# Reading an antibody interface, mutation by mutation

The starting design is an antibody Fv modelled against a T9SS type A sorting domain-containing protein from Chryseobacterium scophthalmum. All structures and outcomes here are computed predictions, untested by experiment.

Target: MILYNNPNNGNFSLKGNILEKETCTIKLYDMTGKFIHSQTLEKNKSQNIYLKEKLIRGTYMVQVNDSKNNNLANIKMIVKN

Starting design: VH: EVKLVESEGGLVQPGSSMKFSCTASGFTLSDYGMAWVRQVPGKGLEWVANIDEPGGSTDYLDSLKSRFIISRDNAKNILYLQMSSLKSEDTATYYCARKYGFGGFNYWGQGTTLTVSS VL: DIVMTQSQKFMSTSVGDRVSVTCKASQNINSFVAWYQQKPGQSPKALIYSASYRASGVPDRFTGSGSGTDFTLTINNVQSEDLAYFCQQYFSKKYTFGGGTKLEIK

Predicted starting complex, target first:
């Protein structure tokens, strides 16, 4: 599972074989654990995530869950201006 | 500063009901998933229940699902645990806990003790 | 349910020592493990998340390692307090904890 670009401006992409095979969910948190965003990912080779509001500069955690809601990945994401 | 304060515990008889509250301060409750975790003195920790940020999704330890209800009042910054049909095995210290979201629990209350004894 | 086993319930050690607390999962949980410290009469305190990342404010004498089923919390320069250490999996949304390991300081 790859997140790019990293760093980014709050818009990013995910790529991984599992994303083609089953419906996954992402959740975005800041490093205190504050919930920011959730999105269901339809089966696709890659996924583009666009947030409604700009994120403050900093480090965030992107959690990817499988169709059974088990954890697949936790990816640190850096947001820069 | 983040604080979680559980309501006072007690001694109750088997078959009784009890409700714990947990008052949050220093953060906005609706930004975080929450949980209850319990501990029998001298023994390990046991997760009881989770609730998501808006309160629409809950999860329970399977053996407790029929008797325990987790809920939240985000406007008042209060988390609840309603417990019914209490058994002696429910005797424990109950902790309110704030979820990391991407991990375990980063803040815990002081704990409140429930004793279920005839 | 995913069982987390801490096979050593008690460990004897001395101030200044290096000790390793182990935790074994009943299935592959990748790196979705947290570690907690609990002092007598107190609530747990977060030490490690994601198997190896220190929680905010945790000194670097605490290090976590492992992935899959076998995880280790290494404590350098052990202090003079009686402390318990617990692992926890969060791979599943139905969290489970290890039984705990208590350090007995001589």
């Amino acid at each position: 599972m790859i997140l790019y670009n990293n760093p980014n401006n709050g818009n990013f992409s995910l790529k991984g074989n599992i994303l083609e095979k089953e419906t996954c969910t992402i959740k975005l948190y800041d490093m205190t654990g504050k919930f920011i965003h959730s999105q269901t990912l339809e089966k696709n080779k890659s996924q583009n995530i666009y947030l409604k509001e700009k994120l403050i500069r900093g480090t965030y955690m992107v959690q990817v869950n499988d169709s059974k809601n088990n954890n697949l990945a936790n990816i640190k994401m850096i947001v820069k201006n | 500063e983040v604080k979680l304060v559980e309501s006072e515990g007690g001694l109750v008889q088997p078959g009784s009901s009890m409700k714990f509250s947990c008052t949050a301060s220093g953060f906005t409750l609706s930004d975080y998933g929450m949980a209850w975790v319990r501990q029998v003195p001298g023994k390990g920790l046991e997760w009881v229940a989770n609730i998501d940020e808006p309160g629409g999704s809950t999860d329970y330890l399977d053996s407790l699902k029929s008797r325990f209800i987790i809920s939240r009042d985000n406007a008042k910054n209060i988390l609840y645990l309603q417990m019914s049909s209490l058994k002696s095995e429910d005797t424990a210290t109950y902790y309110c806990a704030r979820k990391y979201g991407f991990g375990g629990f980063n803040y815990w209350g002081q704990g409140t003790t429930l004793t279920v004894s005839s | 349910d995913i069982v987390m086993t801490q096979s050593q319930k008690f460990m004897s050690t001395s101030v200044g020592d290096r000790v390793s607390v182990t935790c074994k999962a009943s299935q592959n949980i990748n790196s979705f493990v947290a570690w907690y410290q609990q002092k007598p009469g107190q609530s747990p305190k977060a030490l490690i998340y994601s198997a190896s990342y220190r929680a905010s404010g945790v000194p670097d004498r605490f290090t976590g390692s492992g992935s899959g089923t076998d995880f280790t919390l290494t404590i350098n320069n052990v202090q003079s307090e009686d402390l318990a250490y617990f692992c926890q999996q969060y791979f599943s949304k139905k969290y489970t904890f290890g039984g705990g390991t208590k350090l007995e300081i001589k």

Numbering is sequential along each chain. Heavy-chain CDR-H1 lies along the target's T32–F35 loop, while heavy-chain F102 in CDR-H3 rests against target Y29, M31, G33 and M61. The light chain covers target N70–K76. Each design is made from, and compared with, the best so far, called the reference.

## Design 1

Problem: Heavy-chain D31A + Y100D with light-chain Y90P: keep or toss, on predicted binding?

Solution: Toss; predicted binding worsens. In CDR-H1, A31 keeps its backbone hydrogen bond to target F35 but cannot form aspartate's salt bridge with K34. Heavy-chain D100 puts a charge near target M31, and light-chain P90 loses a backbone bond to target N71. The pose shifts, and no single mutation can be blamed.

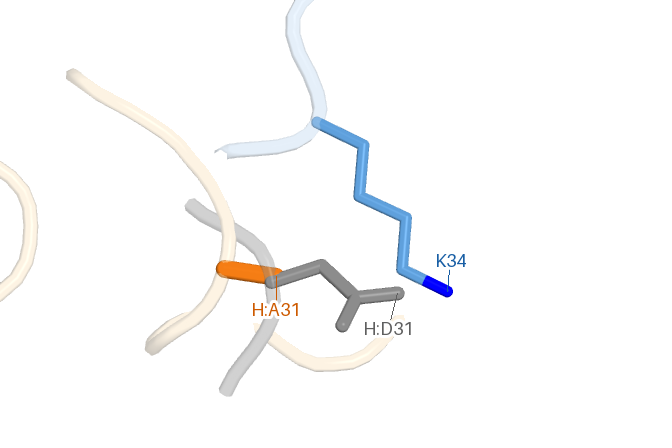
Heavy-chain D31A beside target K34, with the old side chain gray, the new one orange and target residues blue. Throughout, dashed lines are the polar contacts of just the one model drawn; the text counts only contacts that most of the models share.

## Design 2

Problem: Compared with the reference, does heavy-chain Y100L improve predicted binding?

Solution: Yes, predicted binding improves, and this becomes the reference. In CDR-H3, tyrosine grazes target Y29, T32 and G33, whereas leucine grazes M31, T32 and G33. A smaller nonpolar side chain may suit the methionine, but such faint contacts do not explain the gain.

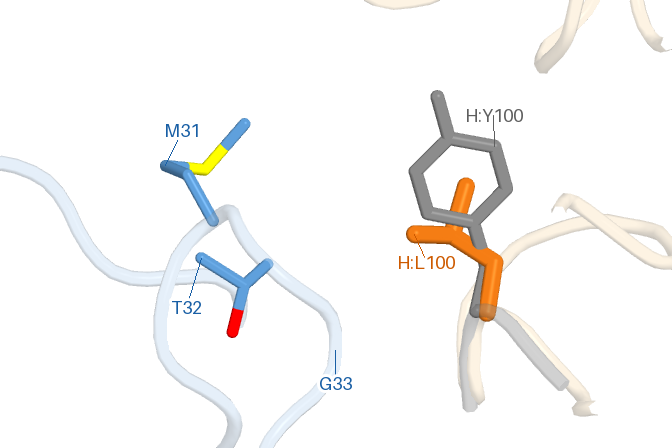
Heavy-chain Y100L with target M31, T32 and G33.

## Design 3

Problem: Assess whether heavy-chain G101Y with light-chain Y90Q damages predicted binding.

Solution: It does; predicted binding suffers. Heavy-chain Y101 gives up glycine's backbone bond to target Q63 and settles against Y29, M31, G33 and M61. Its neighbor F102 loses target Y29 and M31, suggesting that the rings compete for one patch. Light-chain Q90 loses the backbone bond to target N71.

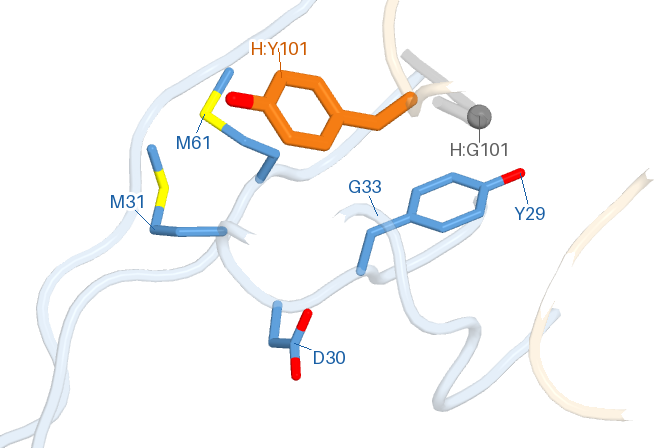
Heavy-chain G101Y with target Y29, D30, M31, G33 and M61.

## Design 4

Problem: Claim: heavy-chain Y32V + R98S + F102L is a better predicted binder than the reference. Agree or disagree?

Solution: Disagree; it is predicted to bind far worse. No reliable pose emerges, so the new contacts are unknown. In the reference, heavy-chain Y32 and R98 hydrogen-bond to target T32, and F102 covers a largely nonpolar patch. Shrinking them together plausibly removes too much support.

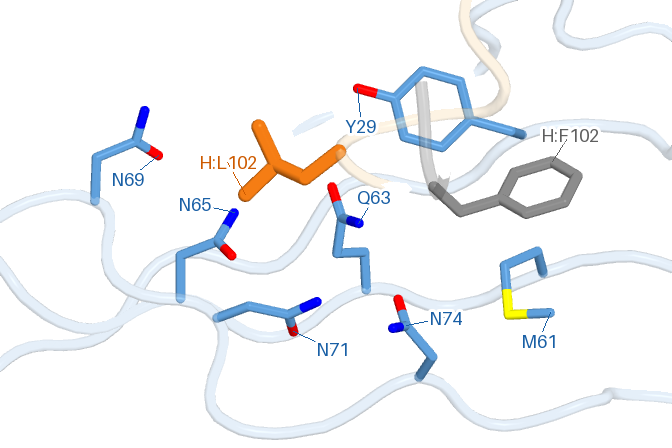
Heavy-chain F102L with target Y29, M61, Q63, N65, N69, N71 and N74.

## Design 5

Problem: Heavy-chain Y32Q with light-chain Y53D + K93R: keep or toss?

Solution: Toss; modelled binding worsens. Heavy-chain Q32 only skims target T32–K34, without tyrosine's hydrogen bond. In CDR-L2, D53 finds no stable contact despite the opposite charge of nearby target K76. Light-chain R93 loosens lysine's contact with target N69.

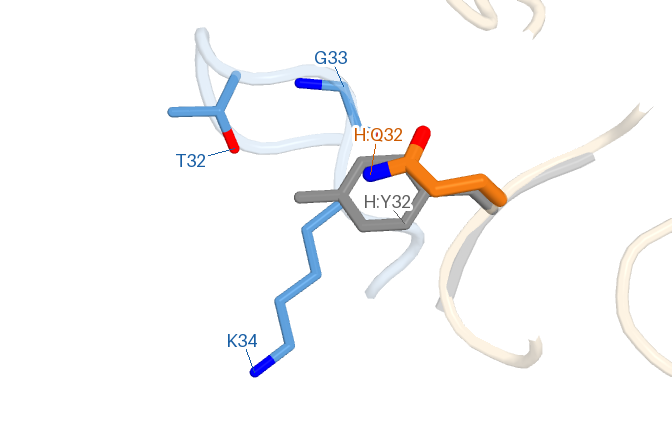
Heavy-chain Y32Q with target T32, G33 and K34.

## Design 6

Problem: Is heavy-chain L100F + F102Y predicted to improve on the reference?

Solution: No, predicted binding declines. Heavy-chain F100 presses more closely against target M31–G33, but Y102 leaves Y29, M31 and M61 for Q63. Heavy-chain G101 loses its own bond to that glutamine. Closer packing at one position may not repay the rearrangement of the loop.

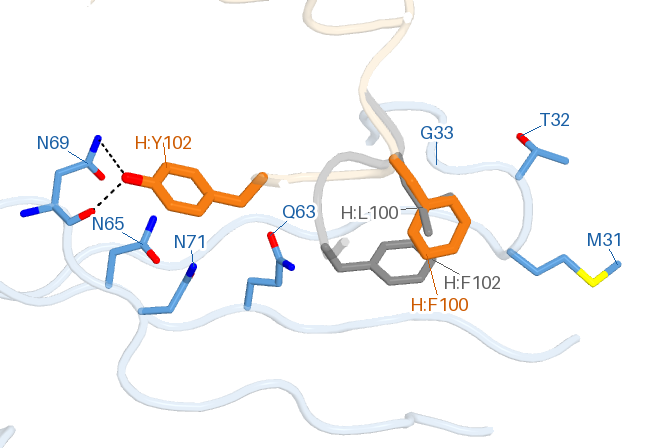
Heavy-chain L100F + F102Y with target M31, T32, G33, Q63, N65, N69 and N71, the old binder overlaid on the new pose.

## Design 7

Problem: Assess whether light-chain F32N + S92T harms modelled binding.

Solution: It doesn't; modelled binding improves, and both mutations join the reference. In CDR-L1, phenylalanine simply lies against target N71–N74. Asparagine, whose amide both donates and accepts hydrogen bonds, bonds to target N71, its backbone and N74. Light-chain N30 also reaches the backbone of target L72. Light-chain T92, like serine, only brushes target N70, so N32 is the likelier contributor, though it is not tested alone.

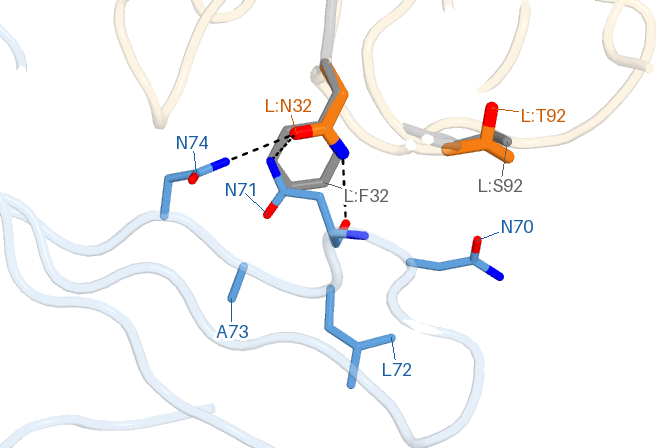
Light-chain F32N + S92T with target N70, N71, L72, A73 and N74.

## Design 8

Problem: Claim: heavy-chain G101I + F102L with light-chain N32H beats the reference in predicted binding. Agree or disagree?

Solution: Disagree; predicted binding is far worse, and the complex cannot be placed with confidence. Branched isoleucine may restrict CDR-H3 where glycine bonds to target Q63, while the other mutations alter residues facing target M61 and N71. Without a pose, the cause stays uncertain.

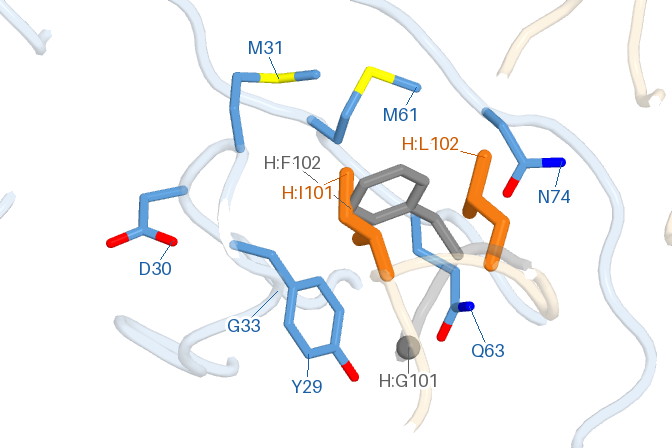
Heavy-chain G101I + F102L with target Y29, D30, M31, G33, M61, Q63 and N74.

## Design 9

Problem: Light-chain Y49S: keep or toss?

Solution: Toss; predicted binding worsens. This framework tyrosine only grazes target M31, and serine makes no lasting contact. Yet light-chain Y53 slips from target K76, heavy-chain F102 from N74, and heavy-chain Y32 loses packing against T32. The ring probably supports the surrounding loops.

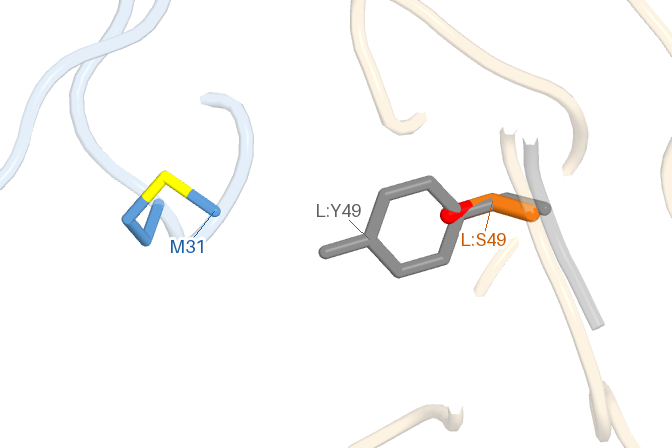
Light-chain Y49S with target M31.

## Design 10

Problem: Does heavy-chain F102L with light-chain N32H improve on the reference's predicted binding?

Solution: No, predicted binding declines sharply. Heavy-chain L102 keeps target M61 and N74 and adds Q63, but loses Y29 and M31. Light-chain H32 bonds to target N74 and no longer to N71. Since these mutations are damaging as a pair, design 8's result cannot be pinned on G101I.

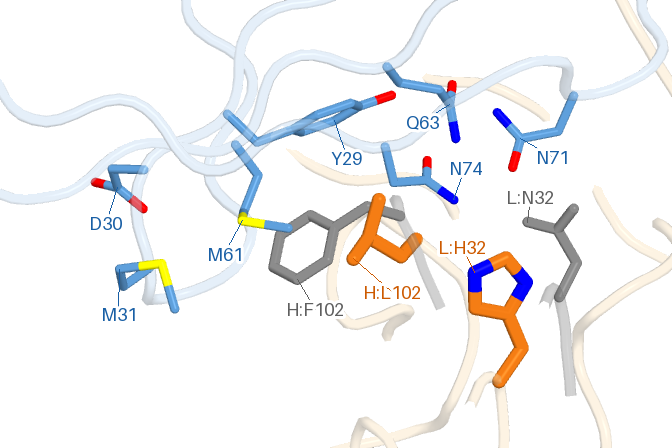
Heavy-chain F102L and light-chain N32H with target Y29, D30, M31, M61, Q63, N71 and N74.

## Design 11

Problem: Assess whether light-chain N30W + Y53H + F91Q damages predicted binding.

Solution: It does; predicted binding suffers badly. In CDR-L3, Q91 loses phenylalanine's packing against target N70 and N71, along with the backbone bond to N71. Light-chain W30 forfeits the bond to target L72, and H53 hardly reaches K76. New bonds from heavy-chain E53 to target K27 and Y29 evidently do not compensate.

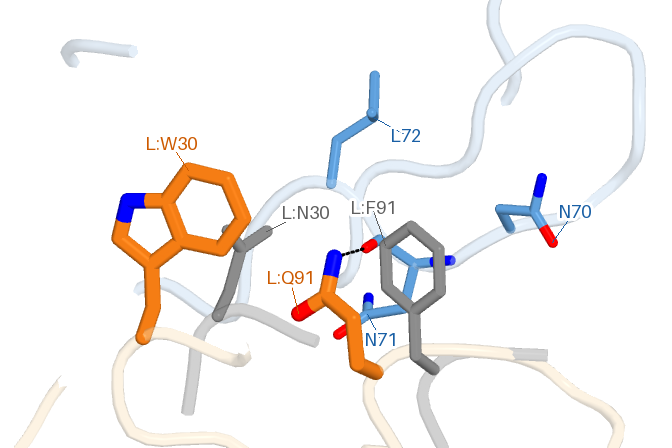
Light-chain N30W + F91Q with target N70, N71 and L72.

## Design 12

Problem: Claim: heavy-chain G101T + N106F is a better modelled binder than the reference. Agree or disagree?

Solution: Disagree; modelled binding is far worse. Heavy-chain T101 keeps the bond to target Q63 and meets Y29, but F102 loses Y29 and M31, as in design 3. A side chain at 101 may crowd the loop. Heavy-chain F106 also loses asparagine's faint contact with target T32.

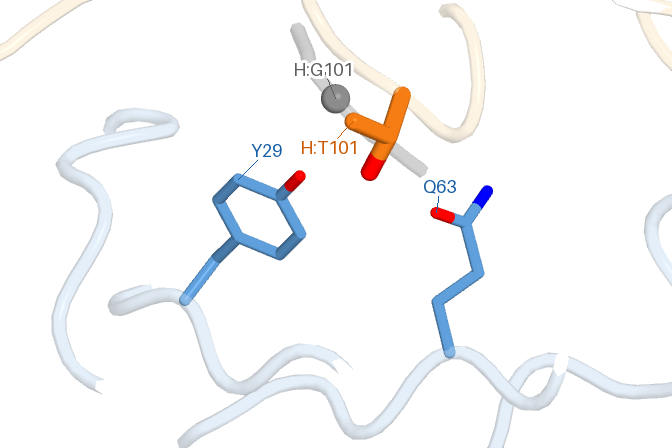
Heavy-chain G101T with target Y29 and Q63.

## Design 13

Problem: Heavy-chain F102Q with light-chain Y53W + Y90T: keep or toss?

Solution: Keep; predicted binding improves, and all three enter the reference. Heavy-chain Q102 leaves the nonpolar patch to hydrogen-bond with target Q63, N65 and the N69 backbone. Light-chain W53 extends beyond target K76 to M61, N74 and I75, and heavy-chain L100 now meets M61 too. Light-chain T90 remains peripheral. Tryptophan and leucine seem to take over the packing as glutamine serves a polar region, although the credit cannot be divided.

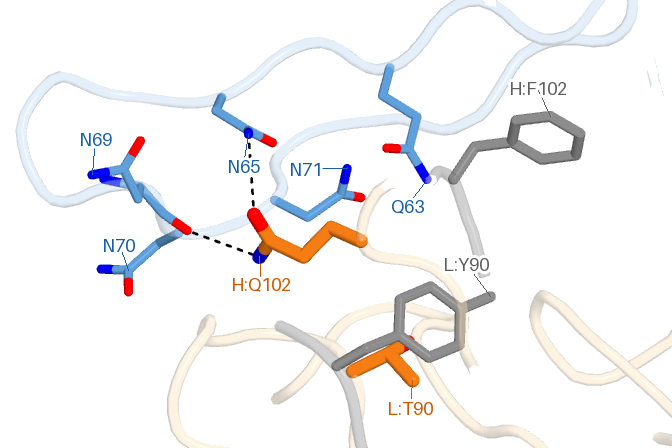
Heavy-chain F102Q and light-chain Y90T with target Q63, N65, N69, N70 and N71, the old binder overlaid on the new pose.

## Design 14

Problem: Compared with the reference, does heavy-chain Q102Y with light-chain W53S + F91S improve predicted binding?

Solution: No, predicted binding falls steeply. Heavy-chain Y102 trades glutamine's hydrogen bonds for packing against target M61, Q63 and N74. Light-chain S53 is too small to cover tryptophan's patch, and S91 keeps its backbone bond to target N71 but loses the ring's packing.

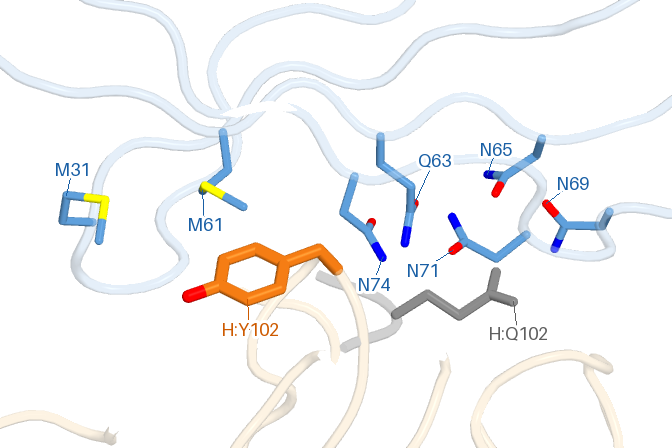
Heavy-chain Q102Y with target M31, M61, Q63, N65, N69, N71 and N74.

## Design 15

Problem: Assess whether heavy-chain Y32G + E53P with light-chain N32S damages modelled binding.

Solution: It doesn't; modelled binding is about level, and the reference stays. Heavy-chain G32 and P53 largely release target T32–F35. Light-chain S32 still bonds to target N71, though not to N74. New contacts from heavy-chain R98, Q102 and N106, to target G33, N69 and M31 respectively, may offset the losses.

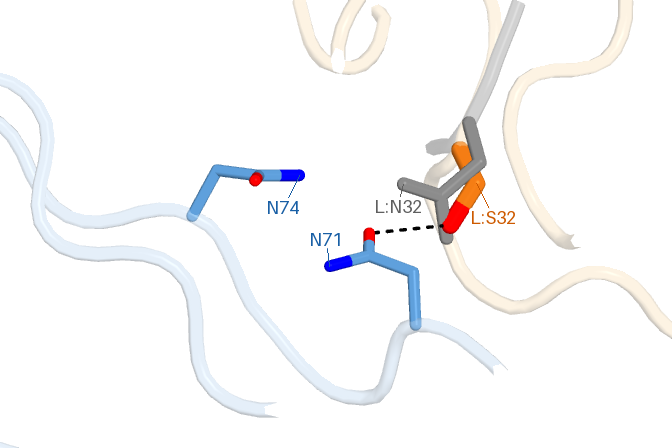
Light-chain N32S with target N71 and N74.

## Design 16

Problem: Claim: light-chain N30W + F91H is a better predicted binder than the reference. Agree or disagree?

Solution: Disagree; predicted binding is about equal, so the reference stands. Light-chain H91 preserves ring packing against target N70 and the backbone bond to N71, and adds a side-chain bond to that backbone. Light-chain W30 loses asparagine's bond there. Its tolerance here suggests that design 11's decline owes more to F91Q or Y53H.

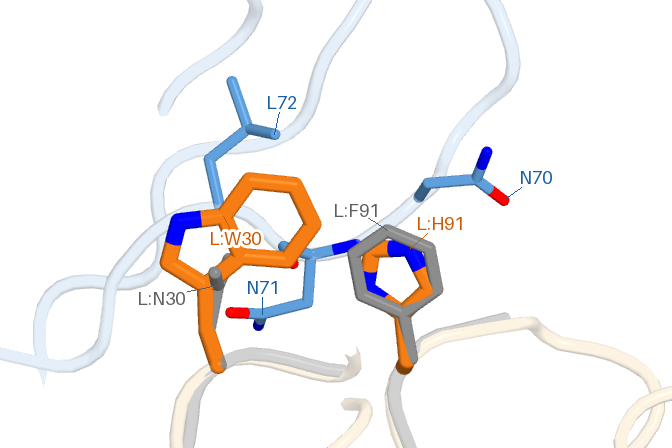
Light-chain N30W + F91H with target N70, N71 and L72.

## What the target wants

Design 13 is the best overall, predicted to bind far better than the start. It carries heavy-chain Y100L + F102Q and light-chain F32N + Y53W + Y90T + S92T.

Final design: VH: EVKLVESEGGLVQPGSSMKFSCTASGFTLSDYGMAWVRQVPGKGLEWVANIDEPGGSTDYLDSLKSRFIISRDNAKNILYLQMSSLKSEDTATYYCARKLGQGGFNYWGQGTTLTVSS VL: DIVMTQSQKFMSTSVGDRVSVTCKASQNINSNVAWYQQKPGQSPKALIYSASWRASGVPDRFTGSGSGTDFTLTINNVQSEDLAYFCQQTFTKKYTFGGGTKLEIK

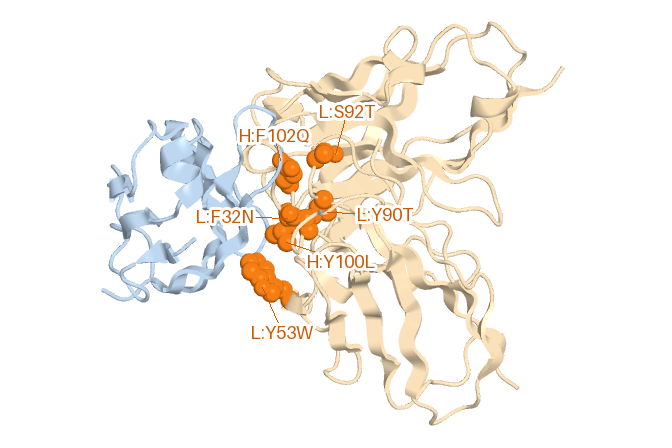
The final complex, with the target pale blue, the binder pale orange and side chains that differ from the start as orange spheres.

The predictions favor hydrogen-bonding side chains facing the target's asparagine-rich surface: a small polar residue at light-chain 32 for N71, and glutamine at heavy-chain 102 for N65 and N69. That glutamine appears alongside light-chain W53, which joins heavy-chain L100 in covering target M61. They also favor a ring at light-chain 91, against target N70, and the supporting framework tyrosine at light-chain 49. Heavy-chain D31, Y32 and R98 hold the target's T32–F35 loop, although Y32 can be replaced in at least one combination.

The predictions discourage side chains at heavy-chain 101, leucine or tyrosine at heavy-chain 102, and smaller residues at light-chain 53. These warnings come from combined mutations, so each is an inference from a recurring pattern.